Engineer: A methionine on one of the target's helices lies against two leucines of our binder. The target is ribosomal protein S3ae from a Candidatus Pacearchaeota archaeon, possibly just one domain: MAEQSKKIVRKKFFDVSIPLTASKVKLYASNEQELNNRVANIDMTKNLKGKNVELKARIIYKDGKLDSELVSLIVLPSYIRRTMRRGIDYIEDSFKTSCKDAELIIKPFMITRNHISRNLRKEVRNATRKFLEGYSNIKTVKELFSELMTNKLQRSISLKVKKIYPLAFCEIRWIEVIGPPIKKKTEVQEEPVETTQ

The binder is a nanobody, numbered sequentially, starting as: QVQLQESGGGVVGPGGSLRLACAFSGRITDNYNLAWFRQTPGEERDFVAAINLLLGLVSYGDFVEGRFTITRDNAKNTVNLQMNFLKPEDTADYYCAAENLSSSDFEYAYWGQGTQVTVSS

In silico complex, binder last:
Amino acid sequence: MAEQSKKIVRKKFFDVSIPLTASKVKLYASNEQELNNRVANIDMTKNLKGKNVELKARIIYKDGKLDSELVSLIVLPSYIRRTMRRGIDYIEDSFKTSCKDAELIIKPFMITRNHISRNLRKEVRNATRKFLEGYSNIKTVKELFSELMTNKLQRSISLKVKKIYPLAFCEIRWIEVIGPPIKKKTEVQEEPVETTQ
Amino acid sequence: QVQLQESGGGVVGPGGSLRLACAFSGRITDNYNLAWFRQTPGEERDFVAAINLLLGLVSYGDFVEGRFTITRDNAKNTVNLQMNFLKPEDTADYYCAAENLSSSDFEYAYWGQGTQVTVSS
Repeated sequence: MAEQSKKIVRKKFFDVSIPLTASKVKLYASNEQELNNRVANIDMTKNLKGKNVELKARIIYKDGKLDSELVSLIVLPSYIRRTMRRGIDYIEDSFKTSCKDAELIIKPFMITRNHISRNLRKEVRNATRKFLEGYSNIKTVKELFSELMTNKLQRSISLKVKKIYPLAFCEIRWIEVIGPPIKKKTEVQEEPVETTQ
Repeated sequence: QVQLQESGGGVVGPGGSLRLACAFSGRITDNYNLAWFRQTPGEERDFVAAINLLLGLVSYGDFVEGRFTITRDNAKNTVNLQMNFLKPEDTADYYCAAENLSSSDFEYAYWGQGTQVTVSS
């Protein structure tokens, strides 16, 4: 019996623009619809010329157009380790907060210029968290990522914290979109948010 | 190895406009911001605007409130600051500066000599 060979489904490369980077990625798939909701990891070390950052972008296929949105930015551990030296204090935090168009998790990382007390480290950490919570609340995801990629956000943190103790290093080692924005300003009434029949 | 020179400063009435230019020389092969800062005597320098030469991303100080626009002219190797709706409080020395974002130093290492902007009251 002759077996009918399966048709070869040709895969090809599709170009997708990555926001804020002036870059495109080539994604291999049979068609554009297959790419929808795929998450692409982009090592931006070469594109940012030594700033060791990994981006994640979610691919969107809608109305015949391929596009993407940034969903995370992570500073690679190798970059963070380059800043660590024996005998320095470092300060880190991890918290959830909202911005105009998303819920985020943000993980700052800071190094003070000199050794400082545990109480002073706590003050620096708390001040950074309060600043980031307030600052993100008035910004969009795109604005926050843009400010991270140009060091504006990091400099803003450093200036605010300088009133407590000057930093030698300040970075957001992790920022990630984890959901739609939470409506914290106005408590929604009990019960009415359920899907109605 | 990066050299910066400002031009375009001057005197203007309130509500007027000026266009500052920062000529840069040298090959900027790394990830650099070019920025404008301003300073009045006895005060710290204020961040005005920056453009990332690698990515084209721009940012502004809060006080700018849409009045200034930073752009790059690749053909002339200049970064320009268009300042509109100028107020007397915009009077300052304006400096062009460059920062290598590949460095972890958080420091604008290269500075121009400055250009004076005066907004007469």

Analyst: That methionine is M149. Every structure and binding change here is computed, with nothing measured. Mutations are always in the binder, and contact partners in the target.

Engineer: Is it true that L to V at position 57 with V to T at 58 leaves binding unaffected?

Analyst: No, predicted binding drops. In CDR2, binder L57 rests on L20, M149 and T150, while position 58 has no steady partner. This candidate has no reliable placement, so contacts can't explain the loss.

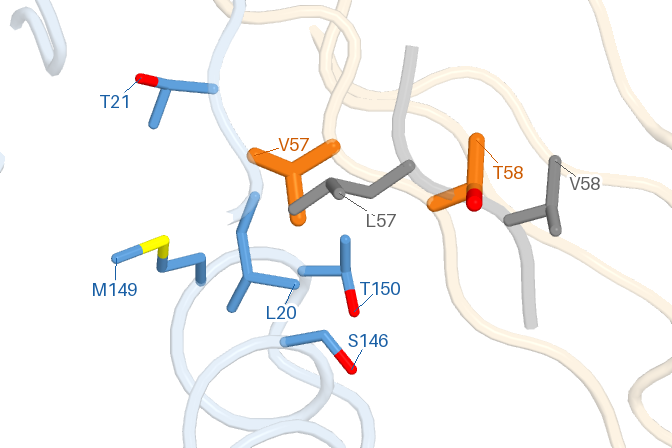
Mutations at 57 and 58 near target L20, M149 and T150, with old side chains gray, new ones orange and target residues blue. Only one of the repeated predictions is pictured each time, with dashes for its possible hydrogen bonds; only those that persist from model to model count as bonds in the text.

Engineer: Keep or drop L to N at 54, L to V at 57 and L to I at 101?

Analyst: Keep them; predicted binding improves greatly, making this the working design. Position 54 trades contact with L48 and K49 for a hydrogen bond to the N47 backbone. Binder V57 retains leucine's partners and adds S146. In CDR3, I101 settles against target L48, and its backbone bonds to N151. Exposed loop backbone plausibly suits an amide, though the mutations share the credit.

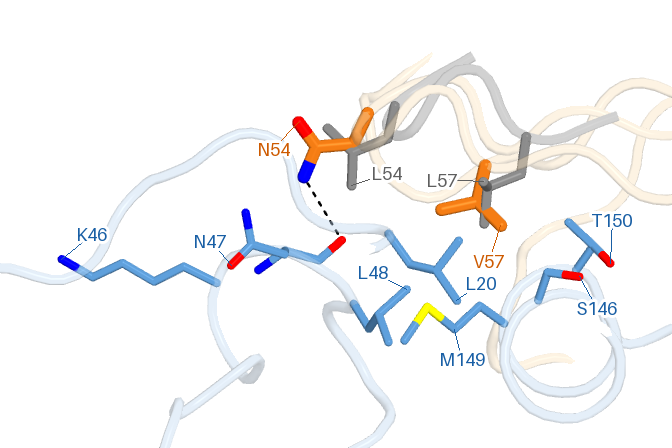
Mutations at 54 and 57 near target N47, L20 and M149.

Engineer: True or false: N to Q at 54 with E to L at 99 binds less tightly?

Analyst: True, as modelled. The longer glutamine touches N47 without bonding to its backbone. Leucine can't reproduce glutamate's hydrogen bond to N151, and binder I101 loses its bond there too.

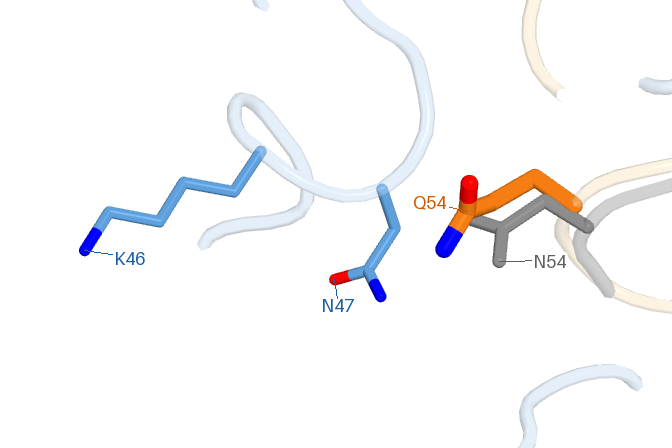
N to Q at 54 beside target K46 and N47.

Engineer: Do N to S at 52, V to Y at 57 and S to N at 102 hurt?

Analyst: Yes, predicted binding suffers badly. Position 52 only grazes the target either way. Tyrosine bonds to the L20 backbone but gives up S146 and T150, perhaps being too bulky. Asparagine's new bonds to the K49 and K51 backbone don't rescue the candidate.

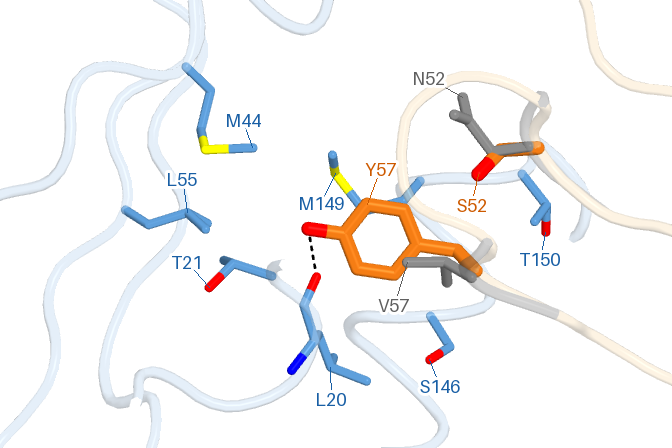
Mutations at 52 and 57 near target L20, M149 and T150.

Engineer: Gain, loss or no change from N to R at 31 and V to T at 58?

Analyst: A predicted gain, and both join the working design. In CDR1, arginine still leans on K49 but loses asparagine's backbone bond, while position 58 remains peripheral. The benefit may be indirect: binder D30 now forms a salt bridge with K49, and binder N54 also bonds to the K46 backbone.

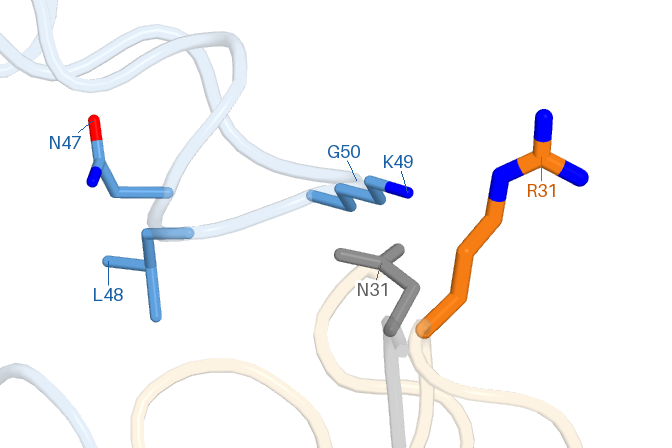
N to R at 31 beside target L48 and K49.

Engineer: Is binding unaffected by D to G at 105, F to S at 106 and A to D at 109?

Analyst: No, it is expected to rise, so these carry forward. Phenylalanine's contacts with N151, Q154, R155 and C170 vanish, and the new residues hardly touch the target. But binder S104 now bonds to K51 and lies against Q154, so smaller neighbours may let CDR3 settle differently.

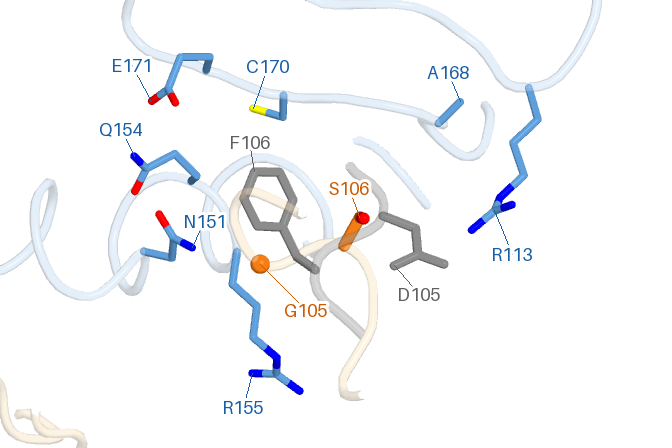
Mutations at 105 and 106 near target Q154, R155 and C170.

Engineer: Would you keep R to N at 31, E to K at 99 and S to G at 104?

Analyst: Drop them; predicted binding falls sharply. The nanobody docks differently, and these positions lose their hold on K49, N151, K51 and E171. Lysine reverses a charge and glycine removes a bonding hydroxyl, so either could contribute.

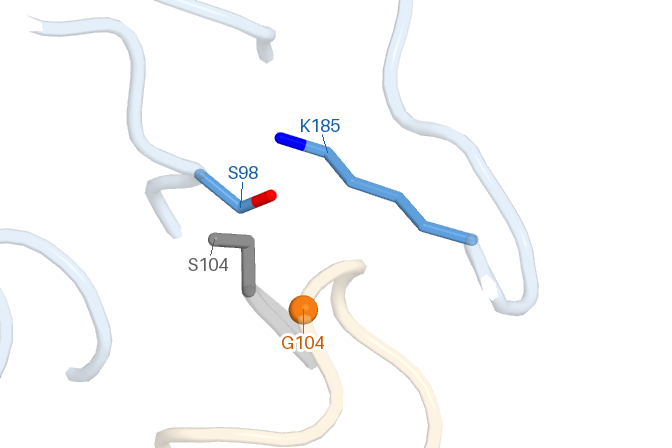
S to G at 104 near target S98 and K185, with the old binder laid onto the new pose.

Engineer: True or false: E to R at 99, I to V at 101 and G to S at 105 weaken binding?

Analyst: True, and greatly, in the prediction. No dependable pose emerges. Positions 99 and 101 both anchor on N151 in the working design, making them likelier suspects than peripheral 105.

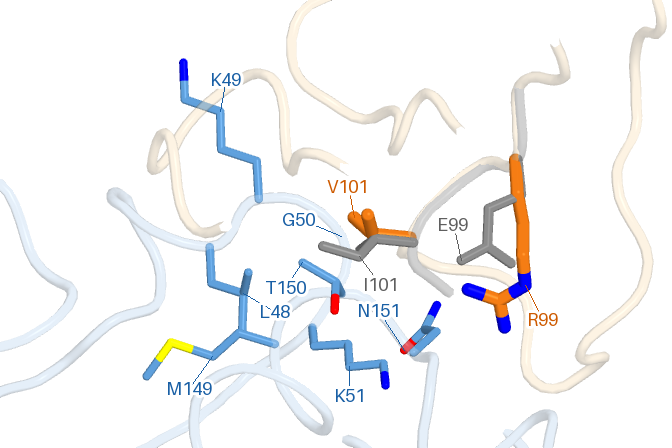
Mutations at 99 and 101, laid onto the earlier pose near target L48 and N151.

Engineer: Does N to D at 54 with I to V at 101 hurt?

Analyst: Yes, the predicted loss is large. Aspartate bonds to N47, but the backbone bonds to K46 and N47 disappear, perhaps because it lacks asparagine's hydrogen donor. The shorter valine keeps L48 and N151 but loses G50.

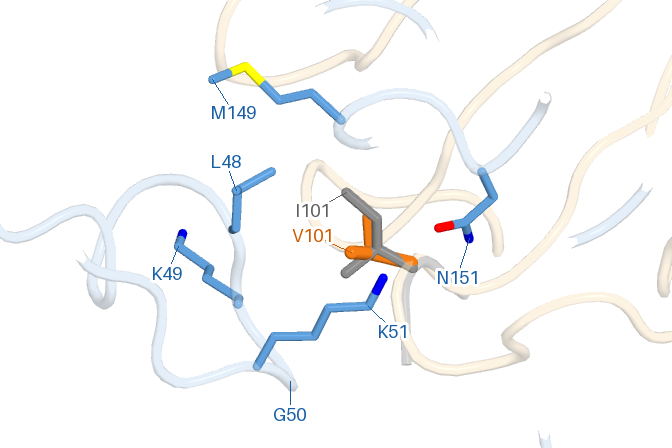
I to V at 101 beside target L48, G50 and N151.

Engineer: Gain or loss from D to N at 30, V to I at 57 and G to R at 105?

Analyst: A large predicted loss. Neutralizing position 30 removes the K49 salt bridge, and the new arginine sits near the equally positive R113. Isoleucine keeps valine's partners, so the charge changes look more suspect.

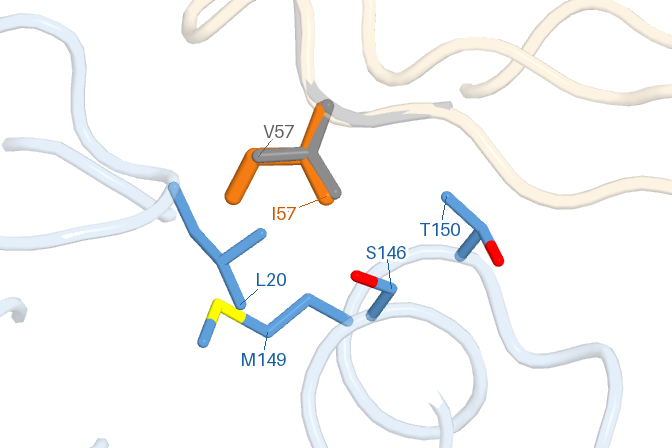
V to I at 57 beside target L20, S146 and M149.

Engineer: Would V to L at 57 with E to L at 99 leave binding unchanged?

Analyst: No, modelled binding drops steeply. Position 57 keeps its partners. As with the earlier leucine at 99, both that position and binder I101 lose their hydrogen bonds to N151, suggesting the glutamate supports a small polar network.

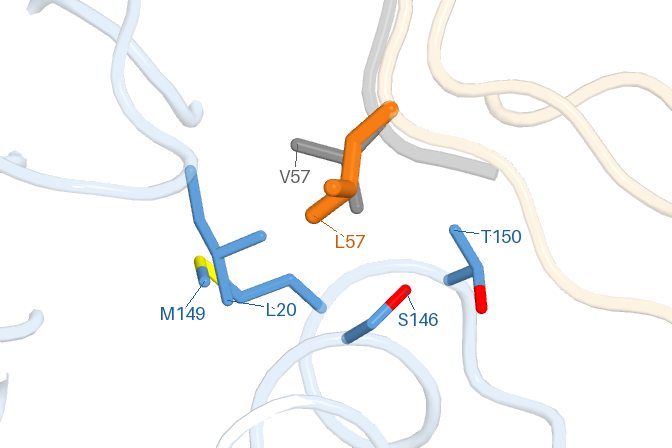
V to L at 57 beside target L20, S146 and M149.

Engineer: Keep or drop L to N at 55, S to R at 59 and I to R at 101?

Analyst: Drop them; predicted binding is far weaker, with no trustworthy pose. Binder L55 had covered T21, M44, N47 and L48, and binder S59 had bonded to T150 beside K152. Polar replacements for both greasy anchors, plus arginine near a lysine, could all be costly.

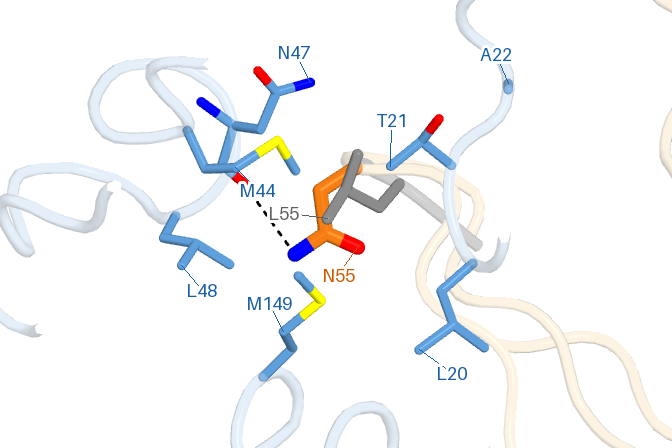
L to N at 55 near target T21, M44 and L48.

Engineer: True or false: S to N at 59, I to M at 101 and Y to D at 108 bind less tightly?

Analyst: True, by a wide predicted margin. The hydrogen bond from 59 shifts from T150 to S146. Flexible methionine only brushes the loop isoleucine rested on, and binder E99 lets go of N151. Position 108 loses just a faint touch on R155.

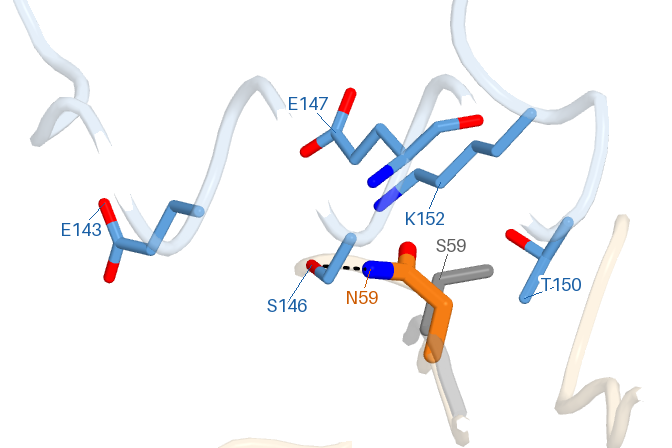
S to N at 59 near target S146, T150 and K152.

Engineer: Do N to S at 52, N to S at 54 and G to Y at 105 hurt?

Analyst: Yes, heavily, in the model. Tyrosine adds bonds to K51 and E171 and contact with F169 and C170. Yet position 54 loses the K46 backbone, binder N33 loses its bond to T150, and position 52 stays marginal. Extra contacts needn't make a better candidate.

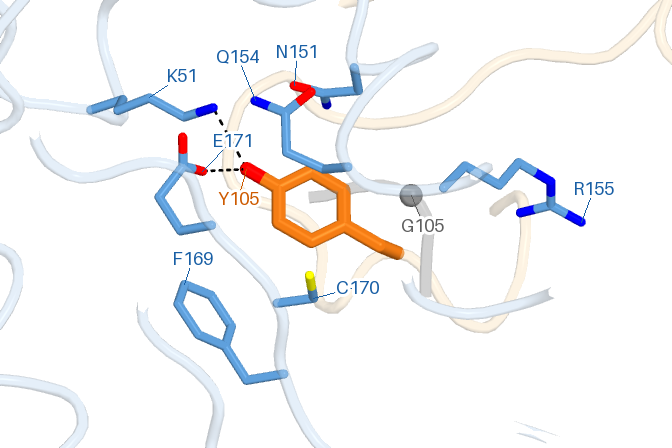
G to Y at 105 near target K51, F169 and E171.

Engineer: Gain or loss from V to Q at 57, N to T at 100 and S to V at 102?

Analyst: A large computed loss. Glutamine, like tyrosine, bonds to the L20 backbone and gives up S146. Position 100 still only skims N151. Valine presses on G50, K51 and Y79 while binder I101 loses G50, possibly through crowding.

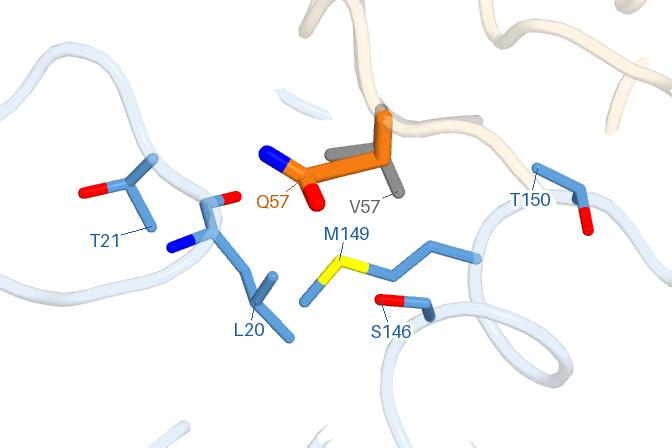
V to Q at 57 beside target L20, S146 and M149.

Engineer: Is binding unaffected by L to W at 55, V to Y at 57 and I to E at 101?

Analyst: No, it is predicted to fall a long way, and the pose is unresolved. Large rings may overfill the patch around L20 and M44, and glutamate is an unlikely partner for L48, but the effects can't be separated.

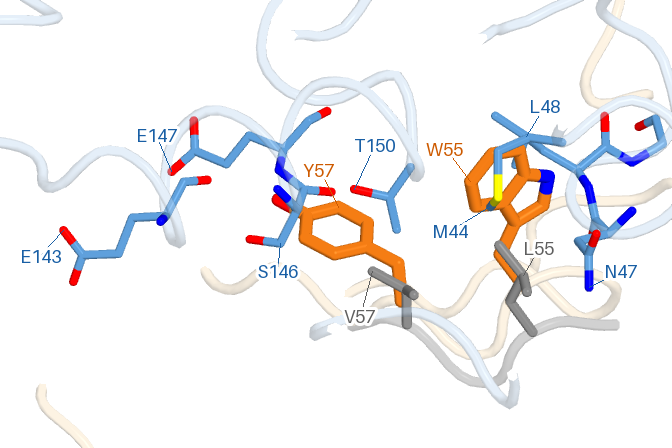
Mutations at 55 and 57, laid onto the earlier pose near target M44, L48 and S146.

Engineer: Which design is best overall?

Analyst: The working design, with R31, N54, V57, T58, I101, G105, S106 and D109. Its interface is confidently modelled, and predicted binding is far better than at the start: QVQLQESGGGVVGPGGSLRLACAFSGRITDRYNLAWFRQTPGEERDFVAAINLNLGVTSYGDFVEGRFTITRDNAKNTVNLQMNFLKPEDTADYYCAAENISSSGSEYDYWGQGTQVTVSS

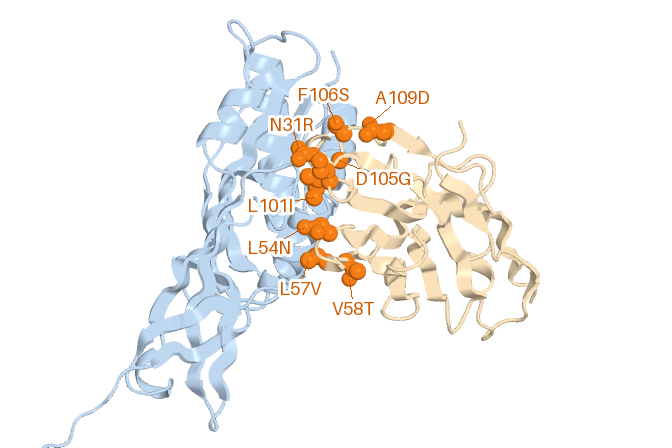
The final complex, with the target pale blue, the binder pale orange and side chains changed from the start as orange spheres.

Engineer: What does this target want from a binder?

Analyst: The predictions favor modest hydrophobic side chains: leucine at 55 against M44 and L48, valine at 57 against L20 and M149, and isoleucine at 101 against L48 and G50. Around them they favor well-placed polar partners: aspartate at 30 for K49, asparagine at 33 and serine at 59 for T150, asparagine at 54 for the K46 and N47 backbone, glutamate at 99 for N151, and serine at 104 for K51 and E171.

They disfavor replacing the glutamate at 99, bulky or polar residues at 55 and 57, charge at 101, and large residues at 105. These preferences are inferred from combined mutations, and context matters: valine at 57 and threonine at 58 lose as a pair in the starting design, yet both belong to the best one.